# Designing a minibinder against a cupin domain protein

The target is a cupin type-2 domain-containing protein from Carbonactinospora thermoautotrophica. Its binding site combines a patch of β-strands with the surrounding loops, presenting both hydrophobic and charged side chains to a 90-residue minibinder.

Target sequence: MRDDPIVNLTDLVTAAPAERAVLWRLTGSPQLLANLVRLPAGDTVGEHRESSLDVLLLVVDGGGTATVDGHRHELTAGTLLLLPRGASRALHAGPTGLAYLTVHGHRAGGLQVGRPPADTPADPPRPPDR

Starting binder sequence: DKLGRALFTFKYNEKTGKWKLEDIEIISGEKFPYGLSPDDATVEEFTKDYVIIKDKKGKKYKFRVLPIEKDSKNNAYYVESEAYDKKYLQ

Predicted structure:
């Protein structure tokens, strides 16, 4: 069964316990991954790259800055930013924190081609047999 | 010390019997190893308690596994984790 077909991202941010960093996650889409994430005030995601995938970033609440290939961008609620594959990016949350949605595709071969057998365990993964 | 945290996405490959790291969404960064990339990292070991991910240079990073969510439609597992337990960083 899929999640609710409609979510309000602002409501999710408002309702989430203060300590929760991953506020919501898209499940069940064979083409898209999406995550709603909150950084506490002053926190950072340091400089890194994504070589394979373009990423959309939508600021839902709070603010801060994004540095993309050395260029600084002010982030406020409603800011939509394209992070092209190969670009370096870093994020800095402002004094009220930063909540944002990221959206991107699955990696190469990310469309589901096959599935595990129906008896795949519901429990966490286990080490390989030894 | 404030541990780095990320949401990992793993997929299981039935033909090889191996896990593939599909995505890293960094959610807390103080101790996160920012050179780690899904494009060239490999899953060395994946248990209900921890995952060991090896970068392209062979360096291993151990992450504590927090709650796991399964997405059966995409044959994927979403794992929120903490980077670096000093006990296991060698």

All structures and binding effects here are predictions from modelled interfaces, with nothing measured. Each mutant is compared with the parent sequence, meaning the best design so far. Mutations are always in the binder, and because they come in groups, an outcome belongs to the whole group.

## L7V and E69Y

For L7V with E69Y, the predicted effect on binding is unfavorable, so the parent sequence stays. In the binder's first strand, V7 still rests against target V22. In strand 5, E69 forms a salt bridge with target R25, whereas neutral Y69 only grazes that arginine. Losing this charge pair, and another between binder K2 and target D43, may explain the decline.

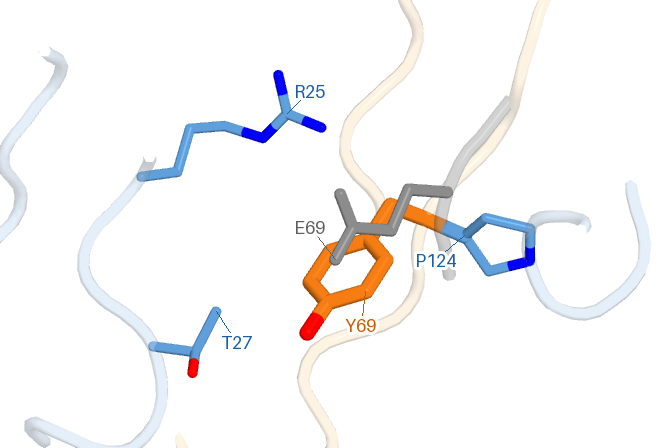
E69Y near target R25, T27 and P124, with the old side chain gray, the new one orange and target residues blue. Only one of the repeated predictions is pictured each time, with dashes for its possible hydrogen bonds; the text goes by what most predictions agree on, which may be fewer bonds.

## G29K and K73L

The G29K, K73L mutant is predicted to bind more weakly than the parent sequence and is set aside. Both positions lie in loops. K29 adds contact with target D43 and T44, but binder K2 loses its salt bridge to D43. L73 still touches target G28, without the lysine's hydrogen bond to that backbone. The added packing apparently fails to repay the lost polar interactions.

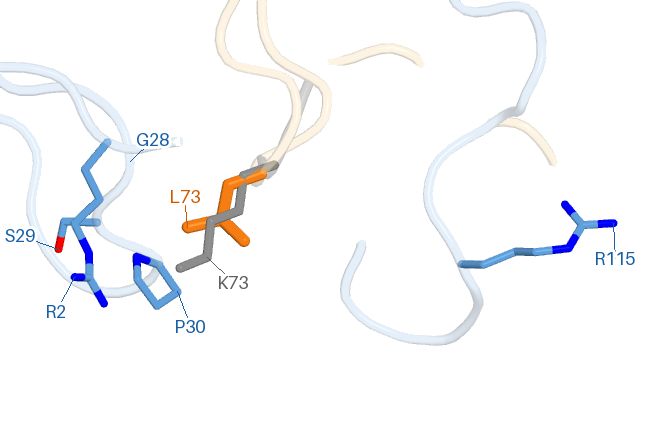
K73L beside target G28, S29 and P30.

## L7Y and K11P

Once L7Y and K11P are introduced, the modelled interaction weakens, and neither is kept. Y7 meets target V22 as leucine does, but P11 gives up the lysine's hydrogen bond to target H106. Proline also lacks a backbone NH and may disturb the first strand. The binder shifts, making hydrogen bonds to target R25 and N35 while losing packing against T102 and H104.

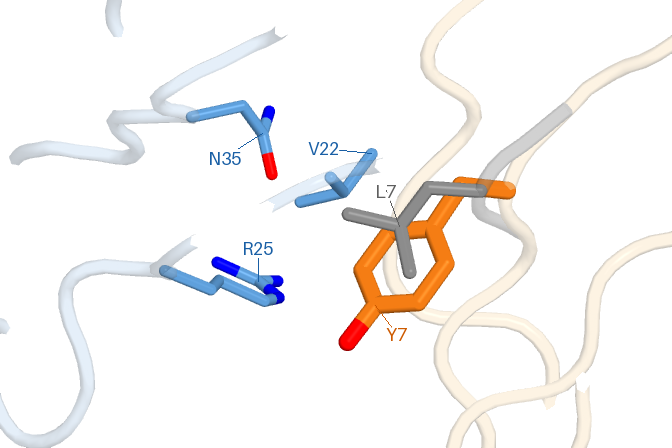
L7Y among target V22, R25 and N35.

## E14K, Y34P and N74I

Together, E14K, Y34P and N74I have about no effect on predicted binding, and the parent sequence stands. All three lie in loops, and K14 makes no lasting contact. Y34 lies against target V45, G46 and H48 and hydrogen-bonds to the G46 backbone; proline does none of this. I74 trades a hydrogen bond to the target S29 backbone for packing on S29 and P30. The binder repositions and gains contacts with target V22 and P124, which may offset the losses.

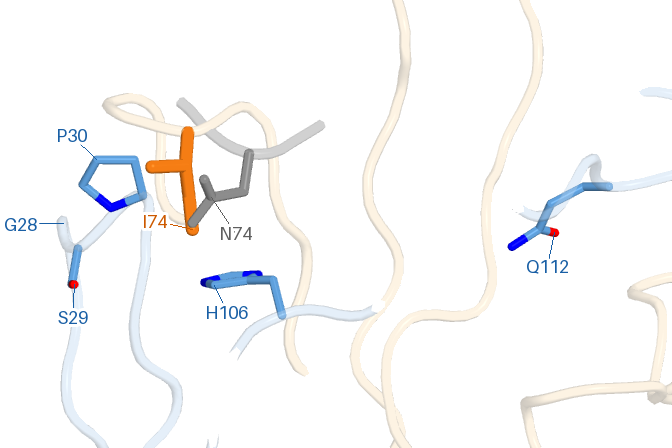
N74I next to target G28, S29 and P30.

## K11Y, D49Y and N74S

The K11Y, D49Y and N74S changes are predicted to help binding, and this mutant becomes the parent sequence. Y11 exchanges the hydrogen bond to target H106 for contact with G110, where the absence of a side chain can let a ring approach the backbone. S74 hydrogen-bonds to target R25 instead of S29, while position 49 has no stable contact before or after.

The binder also moves, adding hydrogen bonds to target S51 and the V22 backbone but losing the salt bridge from its own E69 to target R25. The gain may reflect this overall fit.

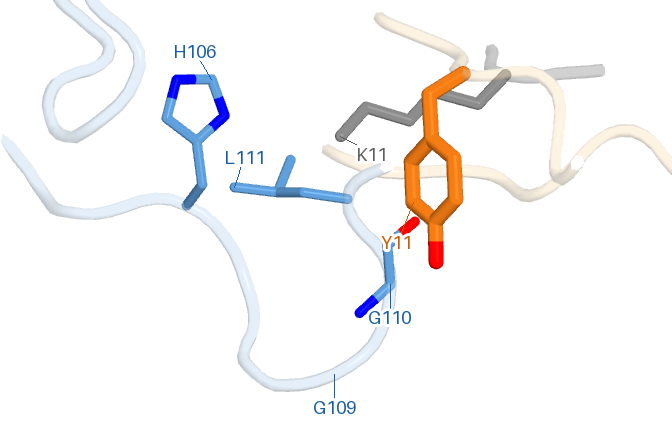
K11Y beside target H106, G109, G110 and L111.

## Y34H and P38V

For Y34H with P38V, the prediction is strongly unfavorable, and both are dropped. V38 preserves the loop's contact with target R107. The smaller H34 only brushes target E47, giving up tyrosine's packing and hydrogen bond along V45, G46 and H48. That loss may contribute, along with a shift that separates binder S74 and A76 from target R25.

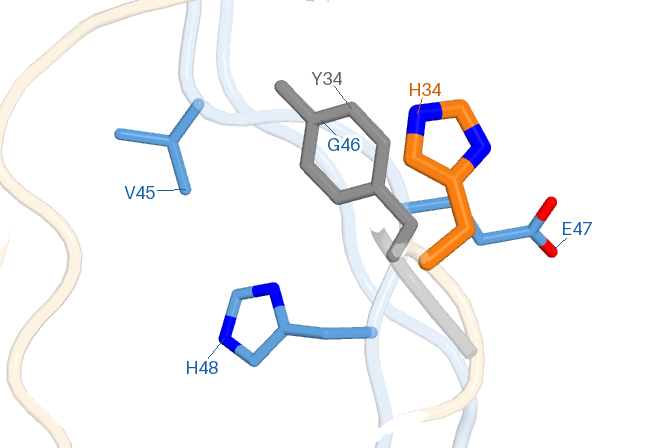
Y34H alongside target V45, G46, E47 and H48.

## K48V and S74M

Compared with the parent sequence, the K48V, S74M mutant is expected to bind far more weakly and is not retained. Binder K48 makes a backbone-to-backbone hydrogen bond with target A122, in the proline-rich tail; V48 instead leans on P124. M74 loses serine's hydrogen bond to target R25 and finds no replacement. Losing polar anchors in two loops plausibly accounts for the altered pose and the decline.

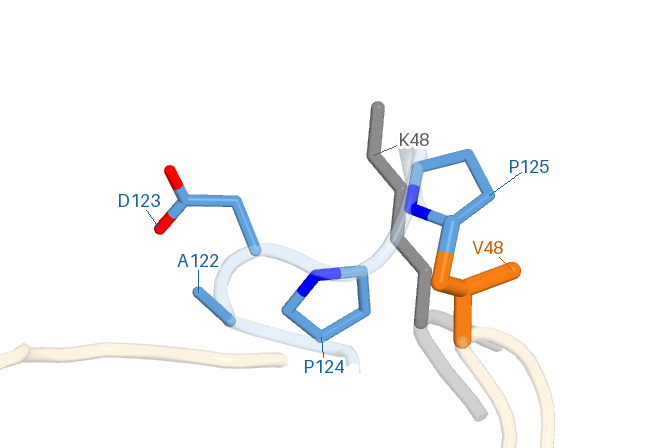
K48V near target A122, D123, P124 and P125.

## F8E and I27L

With F8E and I27L in place, the predicted interaction strengthens, giving a new parent sequence. Position 8, in the first strand, has no persistent target contact in either form. In strand 2, I27 touches target A21 and V22, while L27 touches V22 and V37. Leucine branches farther from the backbone, which may suit this hydrophobic patch. The binder also resettles, bringing its L7, W19 and E25 against target N35, P121 and T102, respectively.

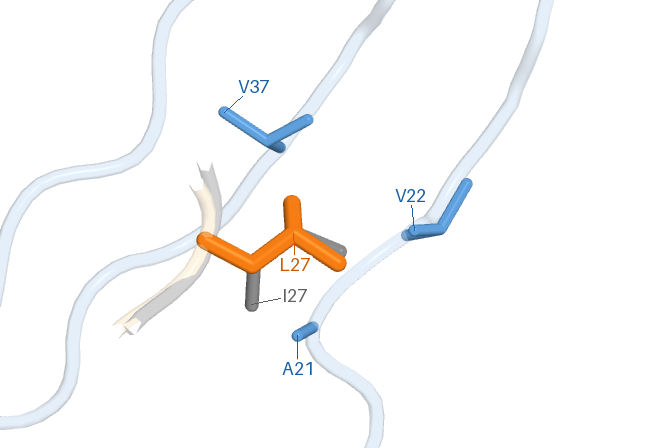
I27L among target A21, V22 and V37.

## E14P and S28G

E14P with S28G improves predicted binding, and both join the parent sequence. Where E14 has no steady partner, P14 sits against target P117 and D119. Proline can stiffen a loop, and it removes a negative charge that could repel the aspartate. Binder G28, in strand 2, makes only glancing contact with target T44 and V45. New hydrogen bonds may also help: binder Y11 reaches target H106, and the backbone of binder S74 pairs with that of target G114.

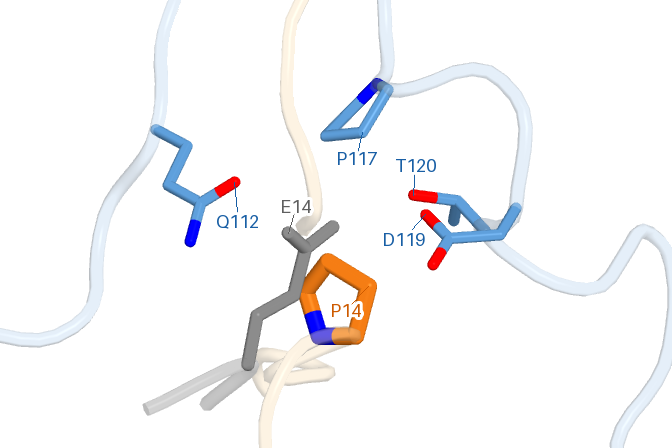
E14P near target P117, D119 and T120, with the old binder laid onto the new pose.

## E22Q and Y50F

The E22Q and Y50F changes hurt binding in the model, leaving the parent sequence as it is. In strand 2, Q22 keeps its packing on target H106 and R107 and its own backbone hydrogen bond, but loses the side-chain bond to the R107 backbone. An amide is generally a weaker acceptor than a carboxylate. In strand 4, F50 loses tyrosine's contact with target P127. Either conservative substitution could be responsible.

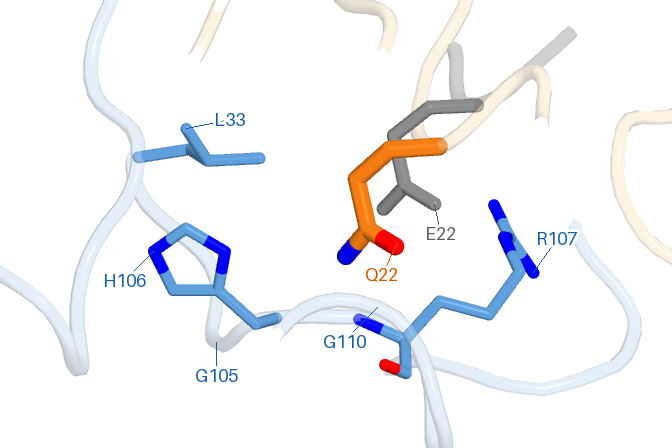
E22Q beside target H106 and R107.

## Y34I, K48E and S74E

The computed verdict on Y34I, K48E and S74E is strongly unfavorable, so none is carried forward. I34 touches target E47 and H48 but cannot supply tyrosine's hydrogen bond to G46. In the parent sequence, K48 now packs on target R126 and pairs with the P125 backbone. Glutamate looks like a better charge match for R126, yet E48 loses both contacts. E74 abandons target G114 for G28. Any electrostatic benefit seems outweighed by the disruption of these three loops.

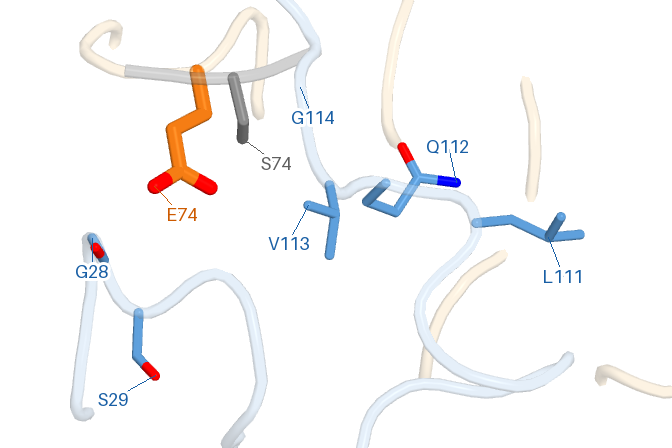
S74E with target G28, S29, Q112 and G114.

## E45R and E69K

The E45R, E69K mutant is predicted to bind more weakly than the parent sequence, which remains in place. In strand 3, E45 only skims target P128, and R45 has no stable contact. Binder E69 has by now regained its salt bridge to target R25, and K69 replaces that attraction with neighboring positive charges. As with E69Y, the result is consistent with a preference for an acid here.

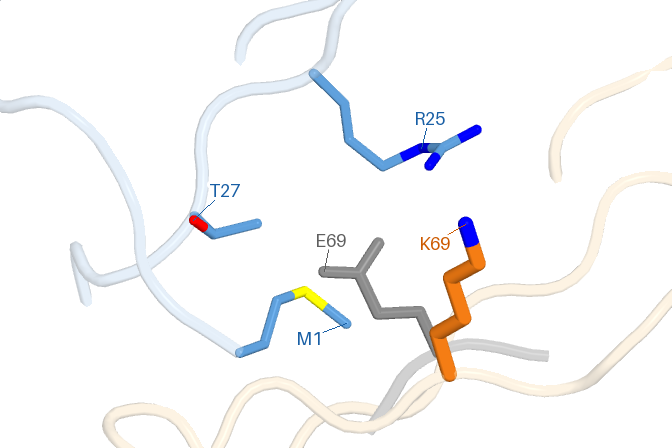
E69K near target R25 and T27.

## I26N and Y34V

Once I26N and Y34V are introduced, the modelled interaction weakens sharply, and the mutant is discarded. Binder I26, in strand 2, and Y34 both cover target V45 and H48. Polar N26 retains only V45, while short V34 scarcely reaches target E47. Stripping two hydrophobic side chains from the same patch is a likely cause.

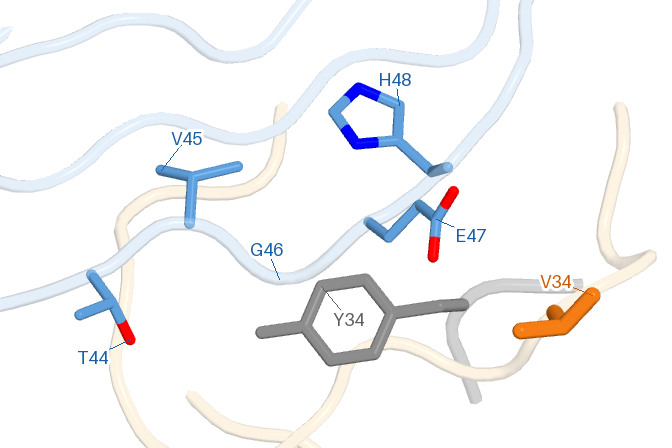
Y34V alongside target V45, G46, E47 and H48.

## Y34F, K73S and S74I

Y34F, K73S and S74I greatly weaken predicted binding and are not adopted. The model cannot place this mutant reliably, so its contacts are unknown. Phenylalanine lacks the hydroxyl that tyrosine can offer the target G46 backbone. Binder K73 and S74 both pair with target G114 through their backbones, and new side chains might reshape that loop. Neither explanation can be confirmed.

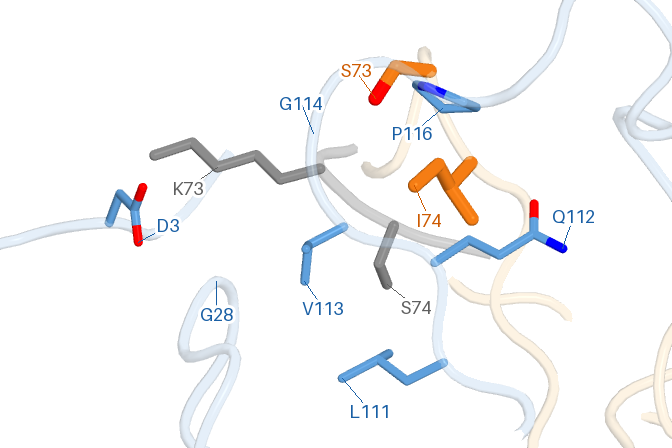
S74I and K73S near target Q112, V113 and G114, with the mutant laid onto the earlier design's pose.

## L27D and S72A

The L27D and S72A changes are predicted to hurt binding severely, so the parent sequence is unchanged. Again, no trustworthy binding arrangement emerges. In the parent sequence, loop residue S72 hardly contacts target G114 and P116, whereas L27 sits against target V37. The cost of putting a charged aspartate on that hydrophobic surface is the more likely explanation.

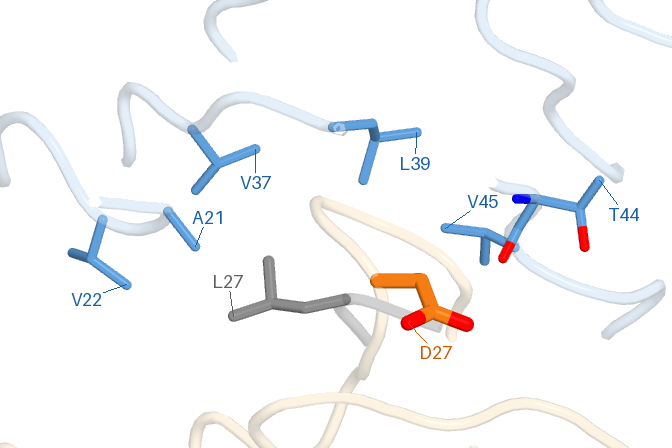
L27D near target V22, V37 and L39, with the mutant laid onto the earlier design's pose.

## E22G and L27M

For E22G with L27M, the predicted effect is strongly unfavorable, and neither is kept. Binder G22 preserves the backbone hydrogen bond to target R107 but loses all side-chain contact with H106 and R107. Glycine may also loosen the strand. The longer M27 leaves target V37 for R20, A21 and V22. The binder shifts and loses packing on target L33, P121 and P124, suggesting that strand 2 helps position the wider interface.

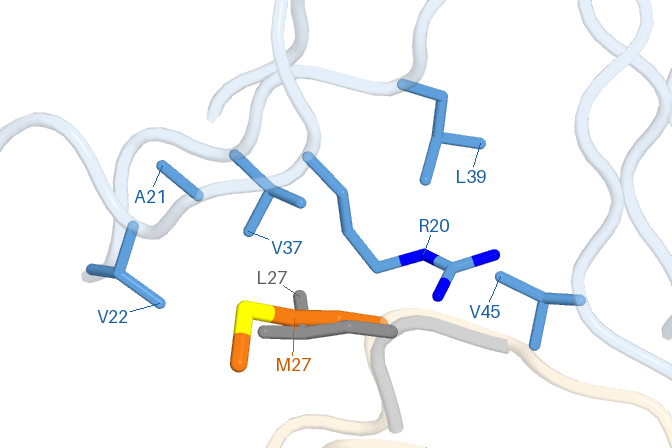
L27M among target R20, A21, V22 and V37.

## The best design

The best design carries F8E, K11Y, E14P, I27L, S28G, D49Y and N74S. It is predicted to bind far better than the starting sequence, and its interface is modelled with confidence.

Final binder sequence: DKLGRALETFYYNPKTGKWKLEDIEILGGEKFPYGLSPDDATVEEFTKYYVIIKDKKGKKYKFRVLPIEKDSKSNAYYVESEAYDKKYLQ

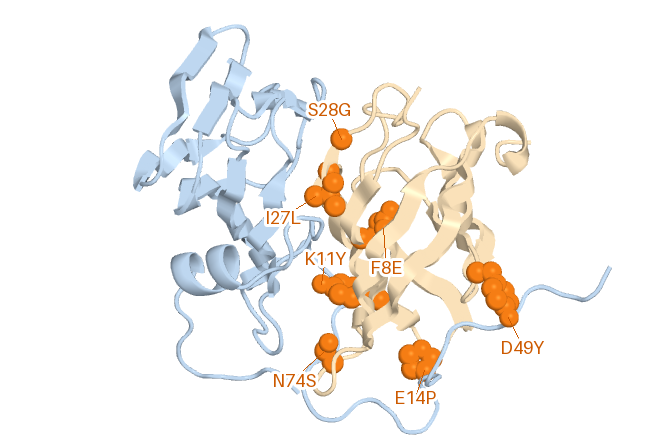
The final complex, with the target pale blue, the binder pale orange and side chains that differ from the start shown as orange spheres.

## What this target wants from a binder

The predictions favor a second strand that combines polar and hydrophobic contacts. Binder E22 grips target H106 and R107, while D23 and E25 hydrogen-bond to target H104, N35 and T102. Branched hydrophobic side chains suit binder positions 26 and 27, covering target V45, H48 and V37. Mutants with asparagine at 26, aspartate or methionine at 27, or glutamine or glycine at 22 all fare worse.

Around this strand, the models favor tyrosine at binder position 34, which offers both packing and a hydrogen bond to the target G46 backbone. Replacing it accompanies large predicted losses, except in the early Y34P mutant, where the binder repositions. Acids at binder positions 39 and 69 complement target R107 and R25, and a positive charge at 69 is best avoided.

Along the target's tail, the favored design places Y11 against target H106, G110 and L111, and P14 against P117 and D119. Binder Y49 and Y50 lie on target P127, while the backbones of binder K48, K73 and S74 pair with target P125 and G114. The predictions support preserving these loops, including lysine at 48 and a small serine at 74. Since no mutation is tested alone, these preferences are inferences about residues working together.